# Substitutions in a minibinder against ribosome-binding factor A

The target was ribosome-binding factor A from Bacillus velezensis.

Target sequence: MRANRVGEQMKKELGDIISRKLKDPRIGFLTVTDVRVSGDLQIAKVYISVLGGEKKKEEALKGLEKAKGFIRSEIGSRIRLRKTPELEFEFDESIEYGNRIETLIHELHSDKPSE

Starting binder sequence: MSEAERLYIEYKADLEYHERRFSDLSELERALKKKGPAYERDIKNAEKRMRVLRSFMRQYREALRDLEAEIARERAQ

The predicted pose of the binder on its target:
Amino acid sequence: MRANRVGEQMKKELGDIISRKLKDPRIGFLTVTDVRVSGDLQIAKVYISVLGGEKKKEEALKGLEKAKGFIRSEIGSRIRLRKTPELEFEFDESIEYGNRIETLIHELHSDKPSE
Amino acid sequence: MSEAERLYIEYKADLEYHERRFSDLSELERALKKKGPAYERDIKNAEKRMRVLRSFMRQYREALRDLEAEIARERAQ
Repeated sequence: MRANRVGEQMKKELGDIISRKLKDPRIGFLTVTDVRVSGDLQIAKVYISVLGGEKKKEEALKGLEKAKGFIRSEIGSRIRLRKTPELEFEFDESIEYGNRIETLIHELHSDKPSE
Repeated sequence: MSEAERLYIEYKADLEYHERRFSDLSELERALKKKGPAYERDIKNAEKRMRVLRSFMRQYREALRDLEAEIARERAQ
């Protein structure tokens, strides 16, 4: 329960920090989609979605890694925790078009009977 | 053609593509809701994707407004 609440609060604050406080052009168009905090509150996995190909994803990750200390400091000032979790940035693969959703859309458009 | 004008054309096409993807997901979500609870995970996945796309579309619209202002300033010179 506590880890889930911390995760939701971190997701809100990280979205704001990245969109409003970072001035790194490598970060581009990015959305924080989920934050999962370990039960001992030591690590926070931050899932991101980045528009563009692999080059844009790599650039965004580099910018986030370079800014990690600043981001973690901002989180520490906004959330009352004994120790701010370490941040691990990961791409949210569920947001990329996976075969499942593309298949369902294709079926909707190709096999939709008129009845 | 200026860099701002090139980016405007590119971002406008990107926005239109994402708007079409959002429409496809909205249609899919509606269709899956009619099929019942076997598709609950797919419905939630589509909803999550639509929330993310809405955020990106907002970011594109903001960028396009900024580029429009920049292009107008360039042409006034």

All structures and binding effects described here were predicted by computation, and none was measured in a laboratory.

## A31M and R49W

Together, A31M and R49W were predicted to impair binding relative to the starting design, which served as the reference. In the reference, A31 on binder helix 1 rested against target L108, while R49 on helix 2 lay against target I95 and I101 and hydrogen-bonded to the I95 backbone. The variant could not be placed reliably on the target, so the contacts of the two bulkier side chains were unknown. Neither substitution was kept.

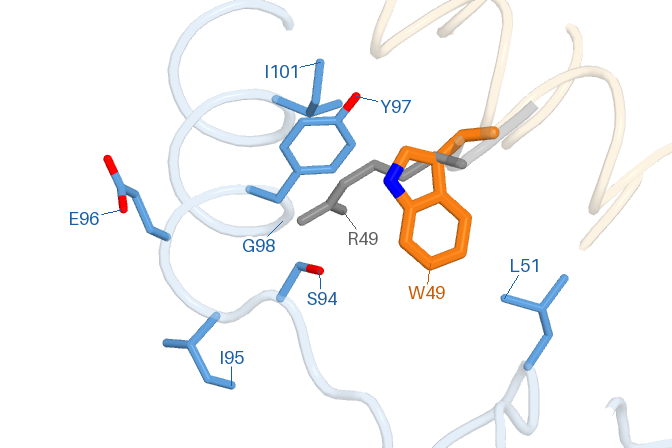
Binder R49W near target I95, Y97 and I101, with the old side chain in gray, the new one in orange and target residues in blue. These views use one predicted model apiece and draw its polar contacts as dashes; the text goes by what most predictions agree on, which may be fewer bonds.

## R49H and F56Y

The combination of R49H and F56Y was computed to be unfavorable and was discarded. Binder F56, on helix 2, had occupied a largely nonpolar patch formed by target F29, L30, T31, S49, V50 and L51. Tyrosine added a hydroxyl that may have been hard to bury there, and histidine lacked the reach of arginine. With no dependable model of the complex, neither explanation could be checked.

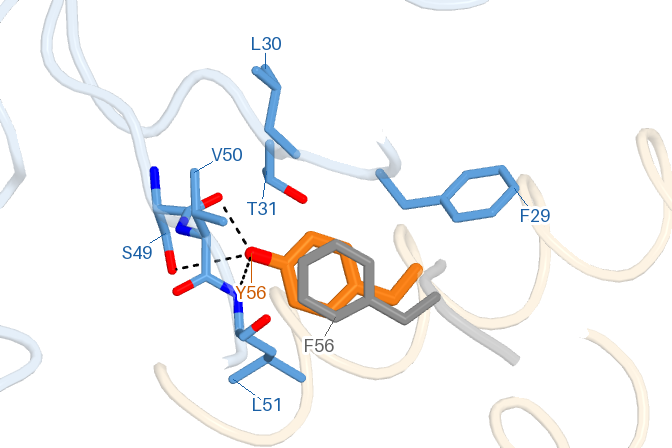
Binder F56Y with target F29, L30, T31, S49, V50 and L51.

## L28A and N45T

Predicted affinity was lower with L28A and N45T, and the reference was unchanged. Binder L28, on helix 1, had nestled among I101, L104, I105 and L108 on a target helix, and binder N45, on helix 2, had also met I101. Shortening both side chains plausibly left this hydrophobic surface less well covered, although the variant's position on the target was uncertain.

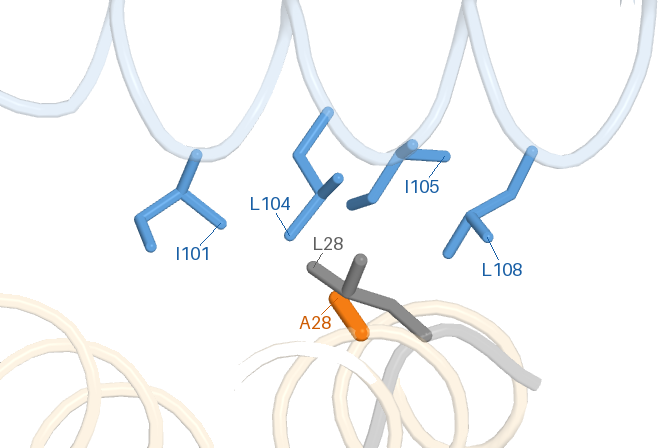
Binder L28A with target I101, L104, I105 and L108.

## D42S and Y60F

The helix 2 substitutions D42S and Y60F were predicted to destabilize the complex and were not retained. Binder D42 had formed a salt bridge with target R100 and lain against R100 and L104, whereas the uncharged serine only grazed that region. F60 preserved the tyrosine's contacts with target F29 and L51. The lost charge pair was therefore the likelier cause, though the substitutions were not tested separately.

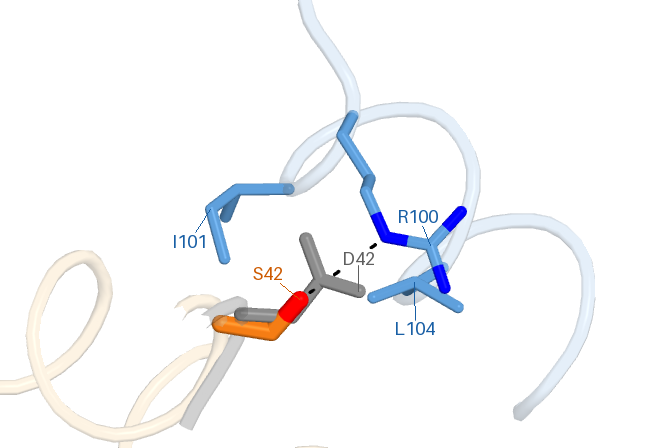
Binder D42S with target R100, I101 and L104.

## N45Q and Y60L

N45Q and Y60L, both on helix 2, were together predicted to improve binding. Glutamine, one methylene longer than asparagine, kept the contact with target I101 and added a hydrogen bond to the backbone of target S94. L60 met target F29 and L51 as tyrosine had, so these contacts did not require an aromatic ring. The new hydrogen bond offered a plausible explanation, but a better fit of leucine could also have contributed. This variant became the reference.

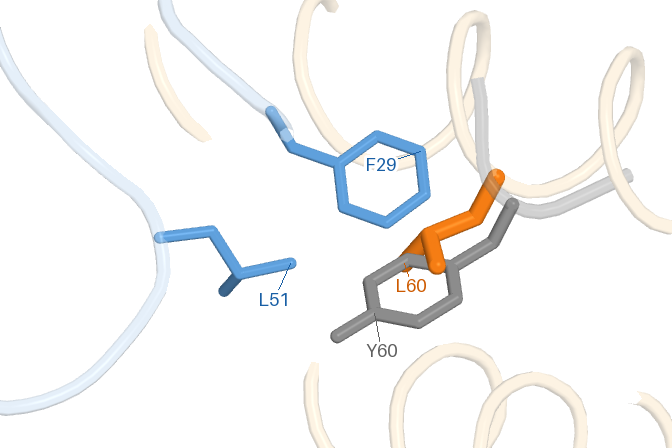
Binder Y60L with target F29 and L51.

## E40A

E40A was predicted to be harmless, with no gain over the reference, and was not adopted. Neither glutamate nor alanine at this helix 2 position made a persistent contact with the target, which probably explained why removing the charge mattered little.

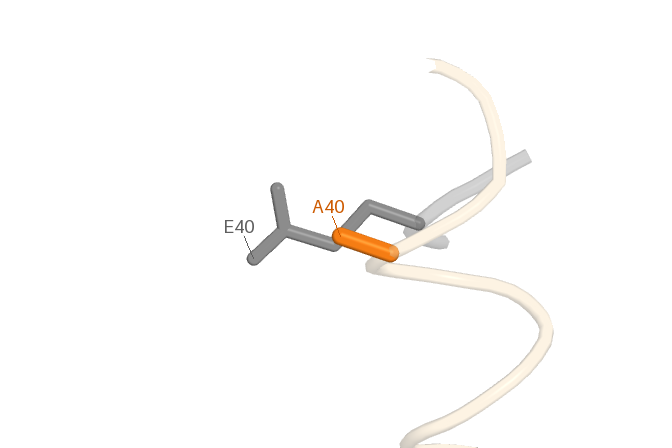
Binder E40A, with no target residue close enough to be drawn.

## V52S

V52S was predicted to destabilize the complex severely, and valine was retained. In the reference, this helix 2 residue sat against target T31 and I95, but serine merely brushed target S49. Binder Q45 also lost its hydrogen bond to the target S94 backbone, while binder R41 and Q45 came into contact with target Y97. Replacing a branched nonpolar side chain with a small polar one appeared both to remove local packing and to shift the neighboring interface.

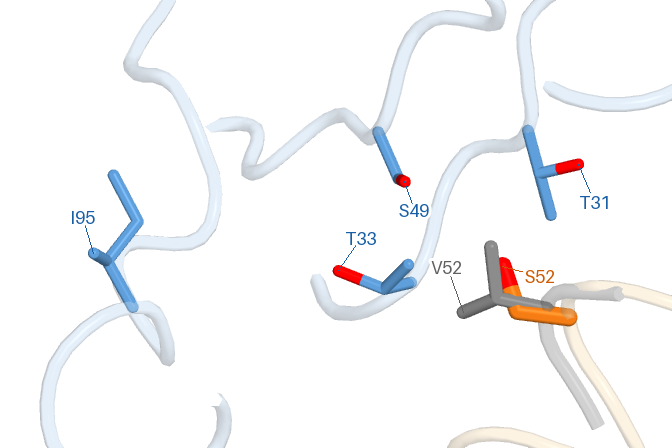
Binder V52S with target T31, T33, S49 and I95.

## H18A

Predicted affinity was essentially unchanged by H18A, which was not carried forward. The histidine on helix 1 had leaned on target L51, whereas alanine had no lasting target contact. Elsewhere, binder R49 gained a contact with target G98. Either the histidine contributed little or the new contact offset its loss.

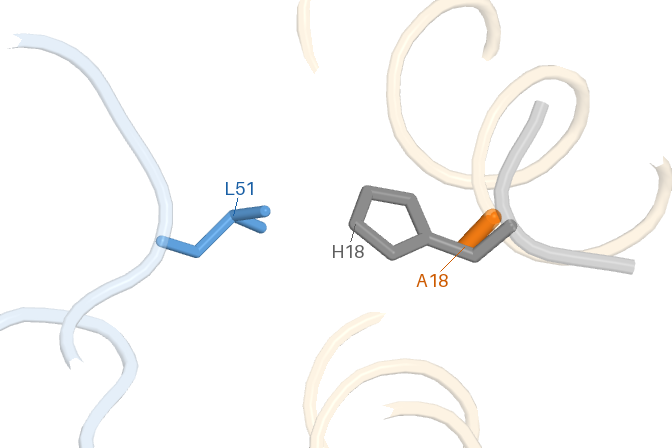
Binder H18A with target L51.

## F56L

F56L was computed to be strongly unfavorable and was rejected. Leucine still reached target F29, L30, T31 and L51, but no longer S49 or V50. Along helix 2, binder Q45 lost its hydrogen bond to the target S94 backbone, and binder V52 parted from target I95. Hydrophobic character alone thus seemed insufficient: the broad phenyl ring probably spanned the two target strands and helped seat the rest of the helix.

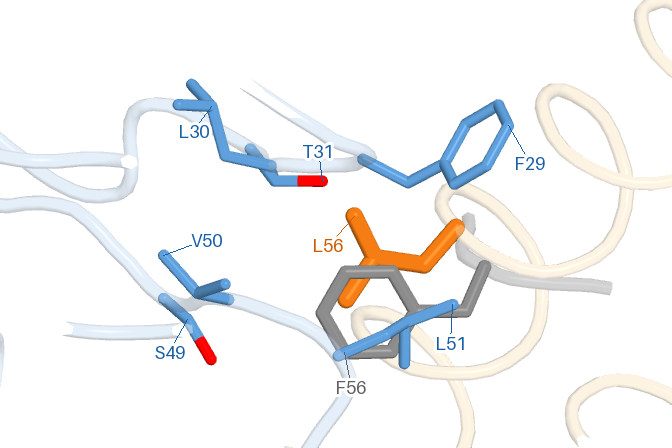
Binder F56L with target F29, L30, T31, S49, V50 and L51.

## Y39I and K48R

The variant carrying Y39I and K48R had much lower predicted affinity and was dropped. Binder Y39, in the loop between the helices, had only skimmed target R100. K48, on helix 2, had made a salt bridge with target D92, a hydrogen bond to S94 and a packing contact with I95. Arginine preserved the charge, but its wide guanidinium group may not have suited that arrangement. The variant had no reliable binding geometry, however, and an effect of the loop substitution could not be excluded.

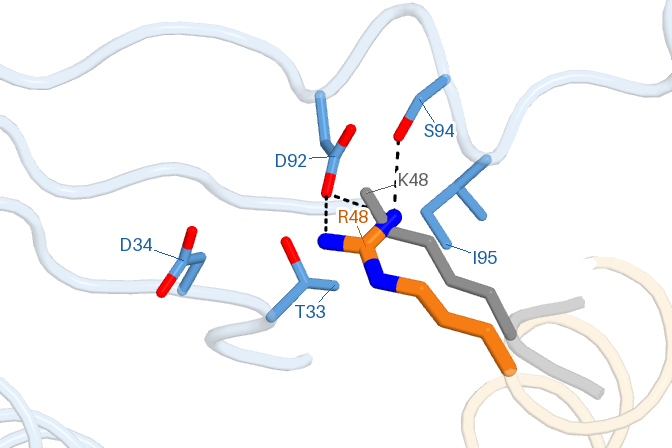
Binder K48R with target T33, D34, D92, S94 and I95.

## H18Q and R49Q

Introducing H18Q and R49Q was predicted to stabilize the complex, and this variant became the reference. Binder Q18 touched target L51 more lightly than histidine had. In the preceding reference, R49 had contacted target I101 and formed a salt bridge with E102, whereas Q49 made only glancing contacts with target S94, I95, G98 and I101. These lighter contacts did not explain the gain, which could not be assigned to either substitution alone.

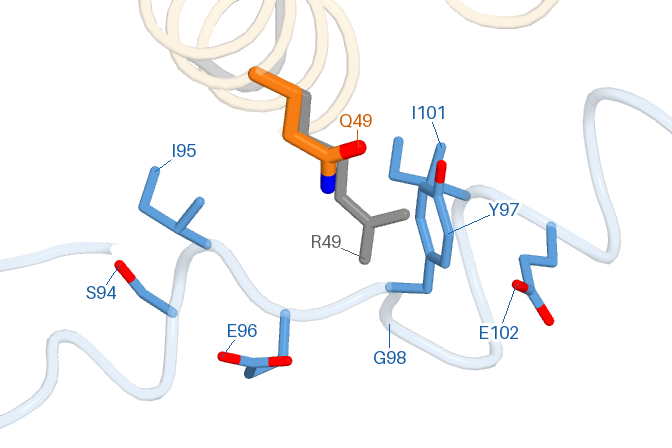
Binder R49Q near target S94, I95, G98, I101 and E102.

## L25V

L25V, on helix 1, was predicted to be helpful and was incorporated into the reference. Leucine had pressed against target I105, while the shorter valine only grazed I101 and I105. On the other binder helix, Q49 settled against target I101. The smaller side chain may have allowed its neighbors to fit more closely around the target helix.

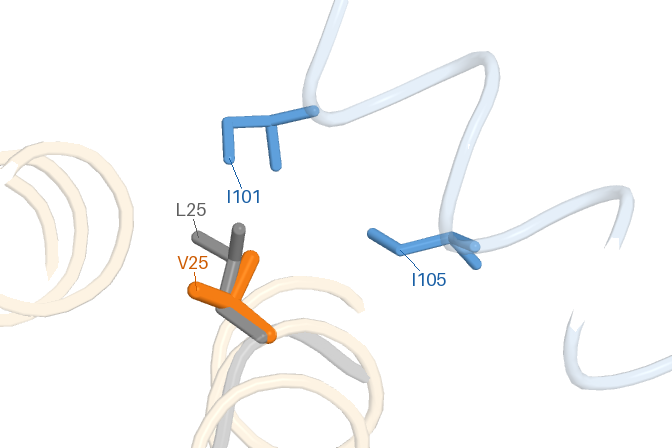
Binder L25V with target I101 and I105.

## Y17R and A31I

The helix 1 pair Y17R and A31I was computed to be neutral and was not kept. Binder Y17 had made marginal contact with target Y97, and arginine found no consistent partner. I31 lay against target L108 as alanine had, but binder L28 lost its contact with L108, and binder E27 lost its hydrogen bond to target H109. The larger isoleucine may have displaced neighboring interactions without a net benefit.

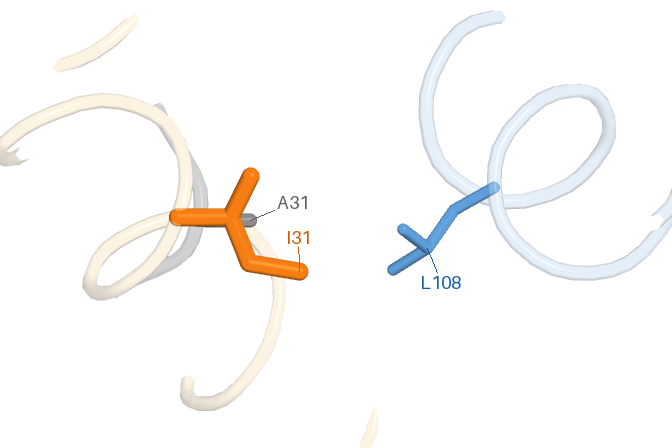
Binder A31I with target L108.

## E27D and Y39W

With E27D and Y39W, predicted affinity stayed about the same, and the reference stood. Binder E27, on helix 1, had contacted target L108 and hydrogen-bonded to H109, while the shorter aspartate scarcely reached L108. In the binder loop, tryptophan remained peripheral like tyrosine, brushing target R100 and also L104. The result suggested that the hydrogen bond to H109 was dispensable.

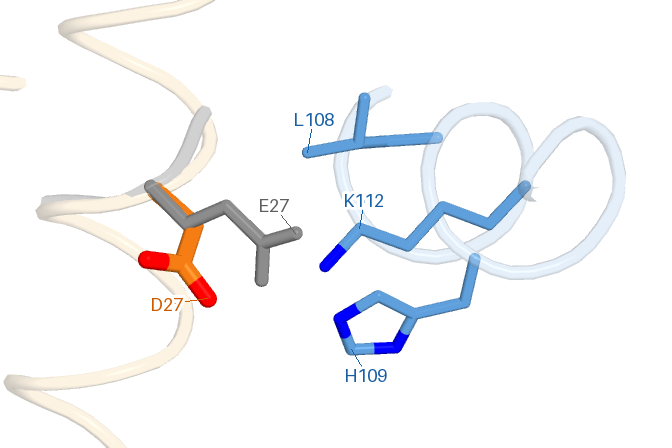
Binder E27D with target L108, H109 and K112.

## L28I and Q45F

L28I combined with Q45F was predicted to be harmful, and neither was adopted. Isoleucine maintained contact with target L104, I105 and L108 but lost I101. F45 lay against target S94, Y97 and I101, yet its ring could not reproduce glutamine's hydrogen bond to the S94 backbone. Binder E27 also lost its hydrogen bond to target H109, and binder Q49 its contact with I101. The added aromatic surface apparently did not compensate for these losses, though each substitution's share was unresolved.

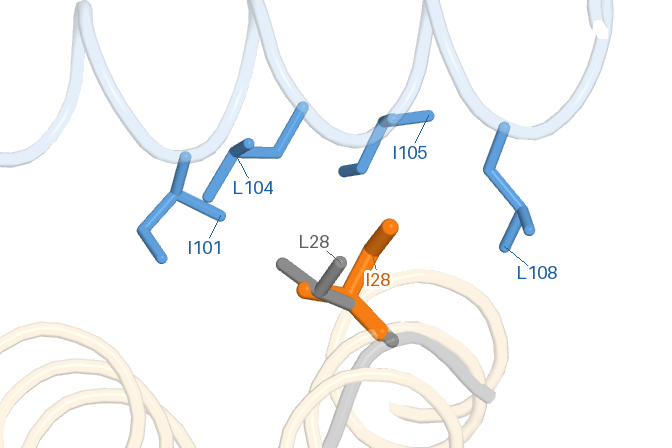
Binder L28I with target I101, L104, I105 and L108.

## R21Y and D24L

R21Y and D24L, on helix 1, were predicted to leave binding about the same and were not retained. Tyrosine exchanged the arginine's salt bridge with target E102 for packing against E102 and I105, and leucine met I105 as aspartate had. Packing was lost between binder D42 and target R100, and between binder Q49 and target I101. The new nonpolar contact may have roughly balanced what was given up.

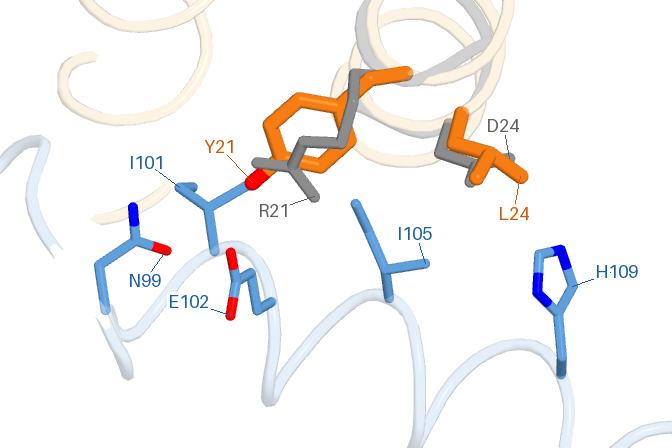
Binder R21Y and D24L near target I101, E102, I105 and H109.

## D24E and E27R

The variant with D24E and E27R was computed to be neither favorable nor unfavorable, so the reference remained. Binder E24 only skimmed target I105 and H109, where aspartate had rested on I105. R27 lacked glutamate's hydrogen bond to H109 and made only faint contact with target L108. Binder Q18 and L28 also lost contact with target L51 and L108, respectively. Tolerance of a charge reversal suggested that this edge of helix 1 had loose requirements.

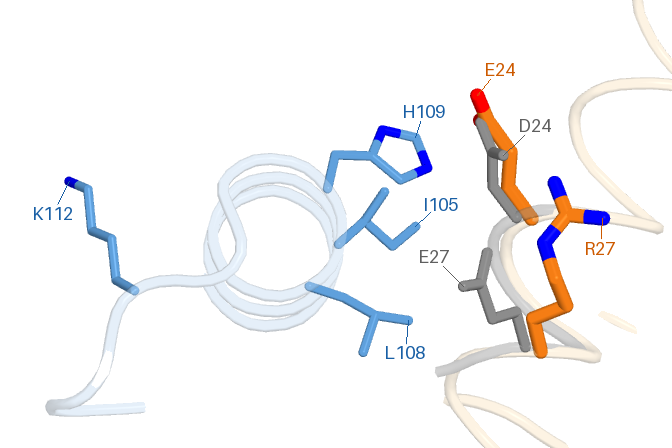
Binder E27R and D24E with target I105, L108, H109 and K112.

## E10F

E10F was predicted to impair binding and was discarded. The glutamate on helix 1 had lain just within reach of target K56, and phenylalanine made no sustained target contact. Loss of a weak electrostatic attraction, or exposure of a nonpolar ring to solvent, may have contributed, but the contacts alone did not account for the result.

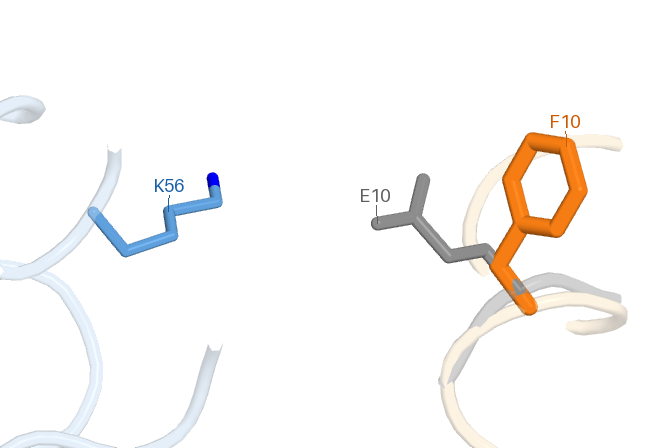
Binder E10F with target K56.

## Y39N

The loop substitution Y39N was predicted to be harmless but offered no advantage, and it was not kept. Asparagine gave up the tyrosine's slight contact with target R100. Binder V25 gained packing against target I101 as binder Q49 lost it, and binder D42 no longer lay against R100. These adjustments were consistent with a minor role for the loop side chain.

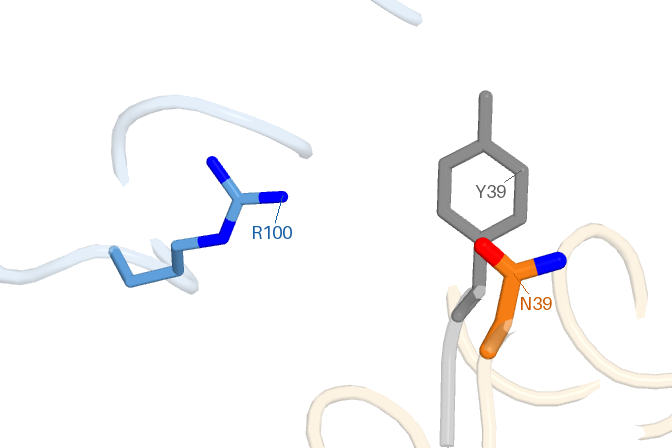
Binder Y39N with target R100.

## The resulting design and the target's preferences

The best design carried H18Q, L25V, N45Q, R49Q and Y60L. Its predicted affinity was much higher than that of the starting design, and its interface was modelled with confidence.

Final binder sequence: MSEAERLYIEYKADLEYQERRFSDVSELERALKKKGPAYERDIKQAEKQMRVLRSFMRQLREALRDLEAEIARERAQ

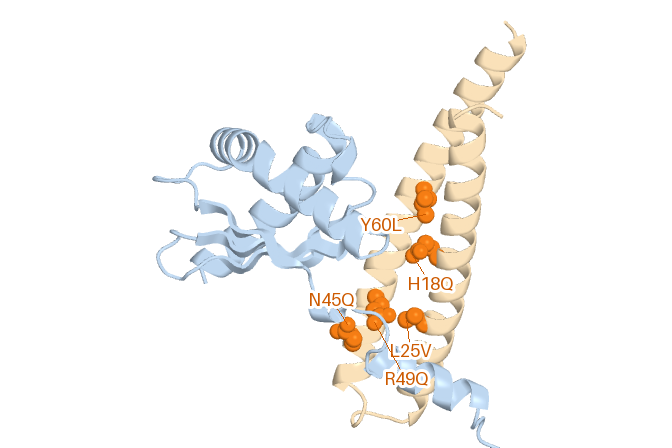
The whole final complex, with the target in pale blue, the binder in pale orange and side chains that differ from the start as orange spheres.

The predictions favored a binder that covered two hydrophobic regions of the target. Around target F29, L51 and the nearby I95, they favored phenylalanine at binder position 56 and nonpolar valine at 52, each supported by a single substitution, with leucine accommodated at 60. Along the target helix bearing I101, L104, I105 and L108, they favored compact valine at binder position 25 and, on the evidence of paired substitutions, leucine at 28.

The preferred polar residues were also inferred from paired substitutions. These were binder Q45 reaching the target S94 backbone, binder K48 pairing with target D92, and binder D42 pairing with target R100, along with glutamines at binder positions 18 and 49. Binder positions 17, 21, 24, 27, 31, 39 and 40 each accepted at least one replacement without a net predicted effect.

The predictions argued most clearly against shrinking binder F56 to leucine or making V52 small and polar, and less strongly against phenylalanine at position 10. Variants containing K48R, D42S, or an aromatic side chain at 45 or 49 were also disfavored, although each carried a second substitution. Overall, the predictions favored closely fitted nonpolar side chains and polar groups of suitable reach over added bulk.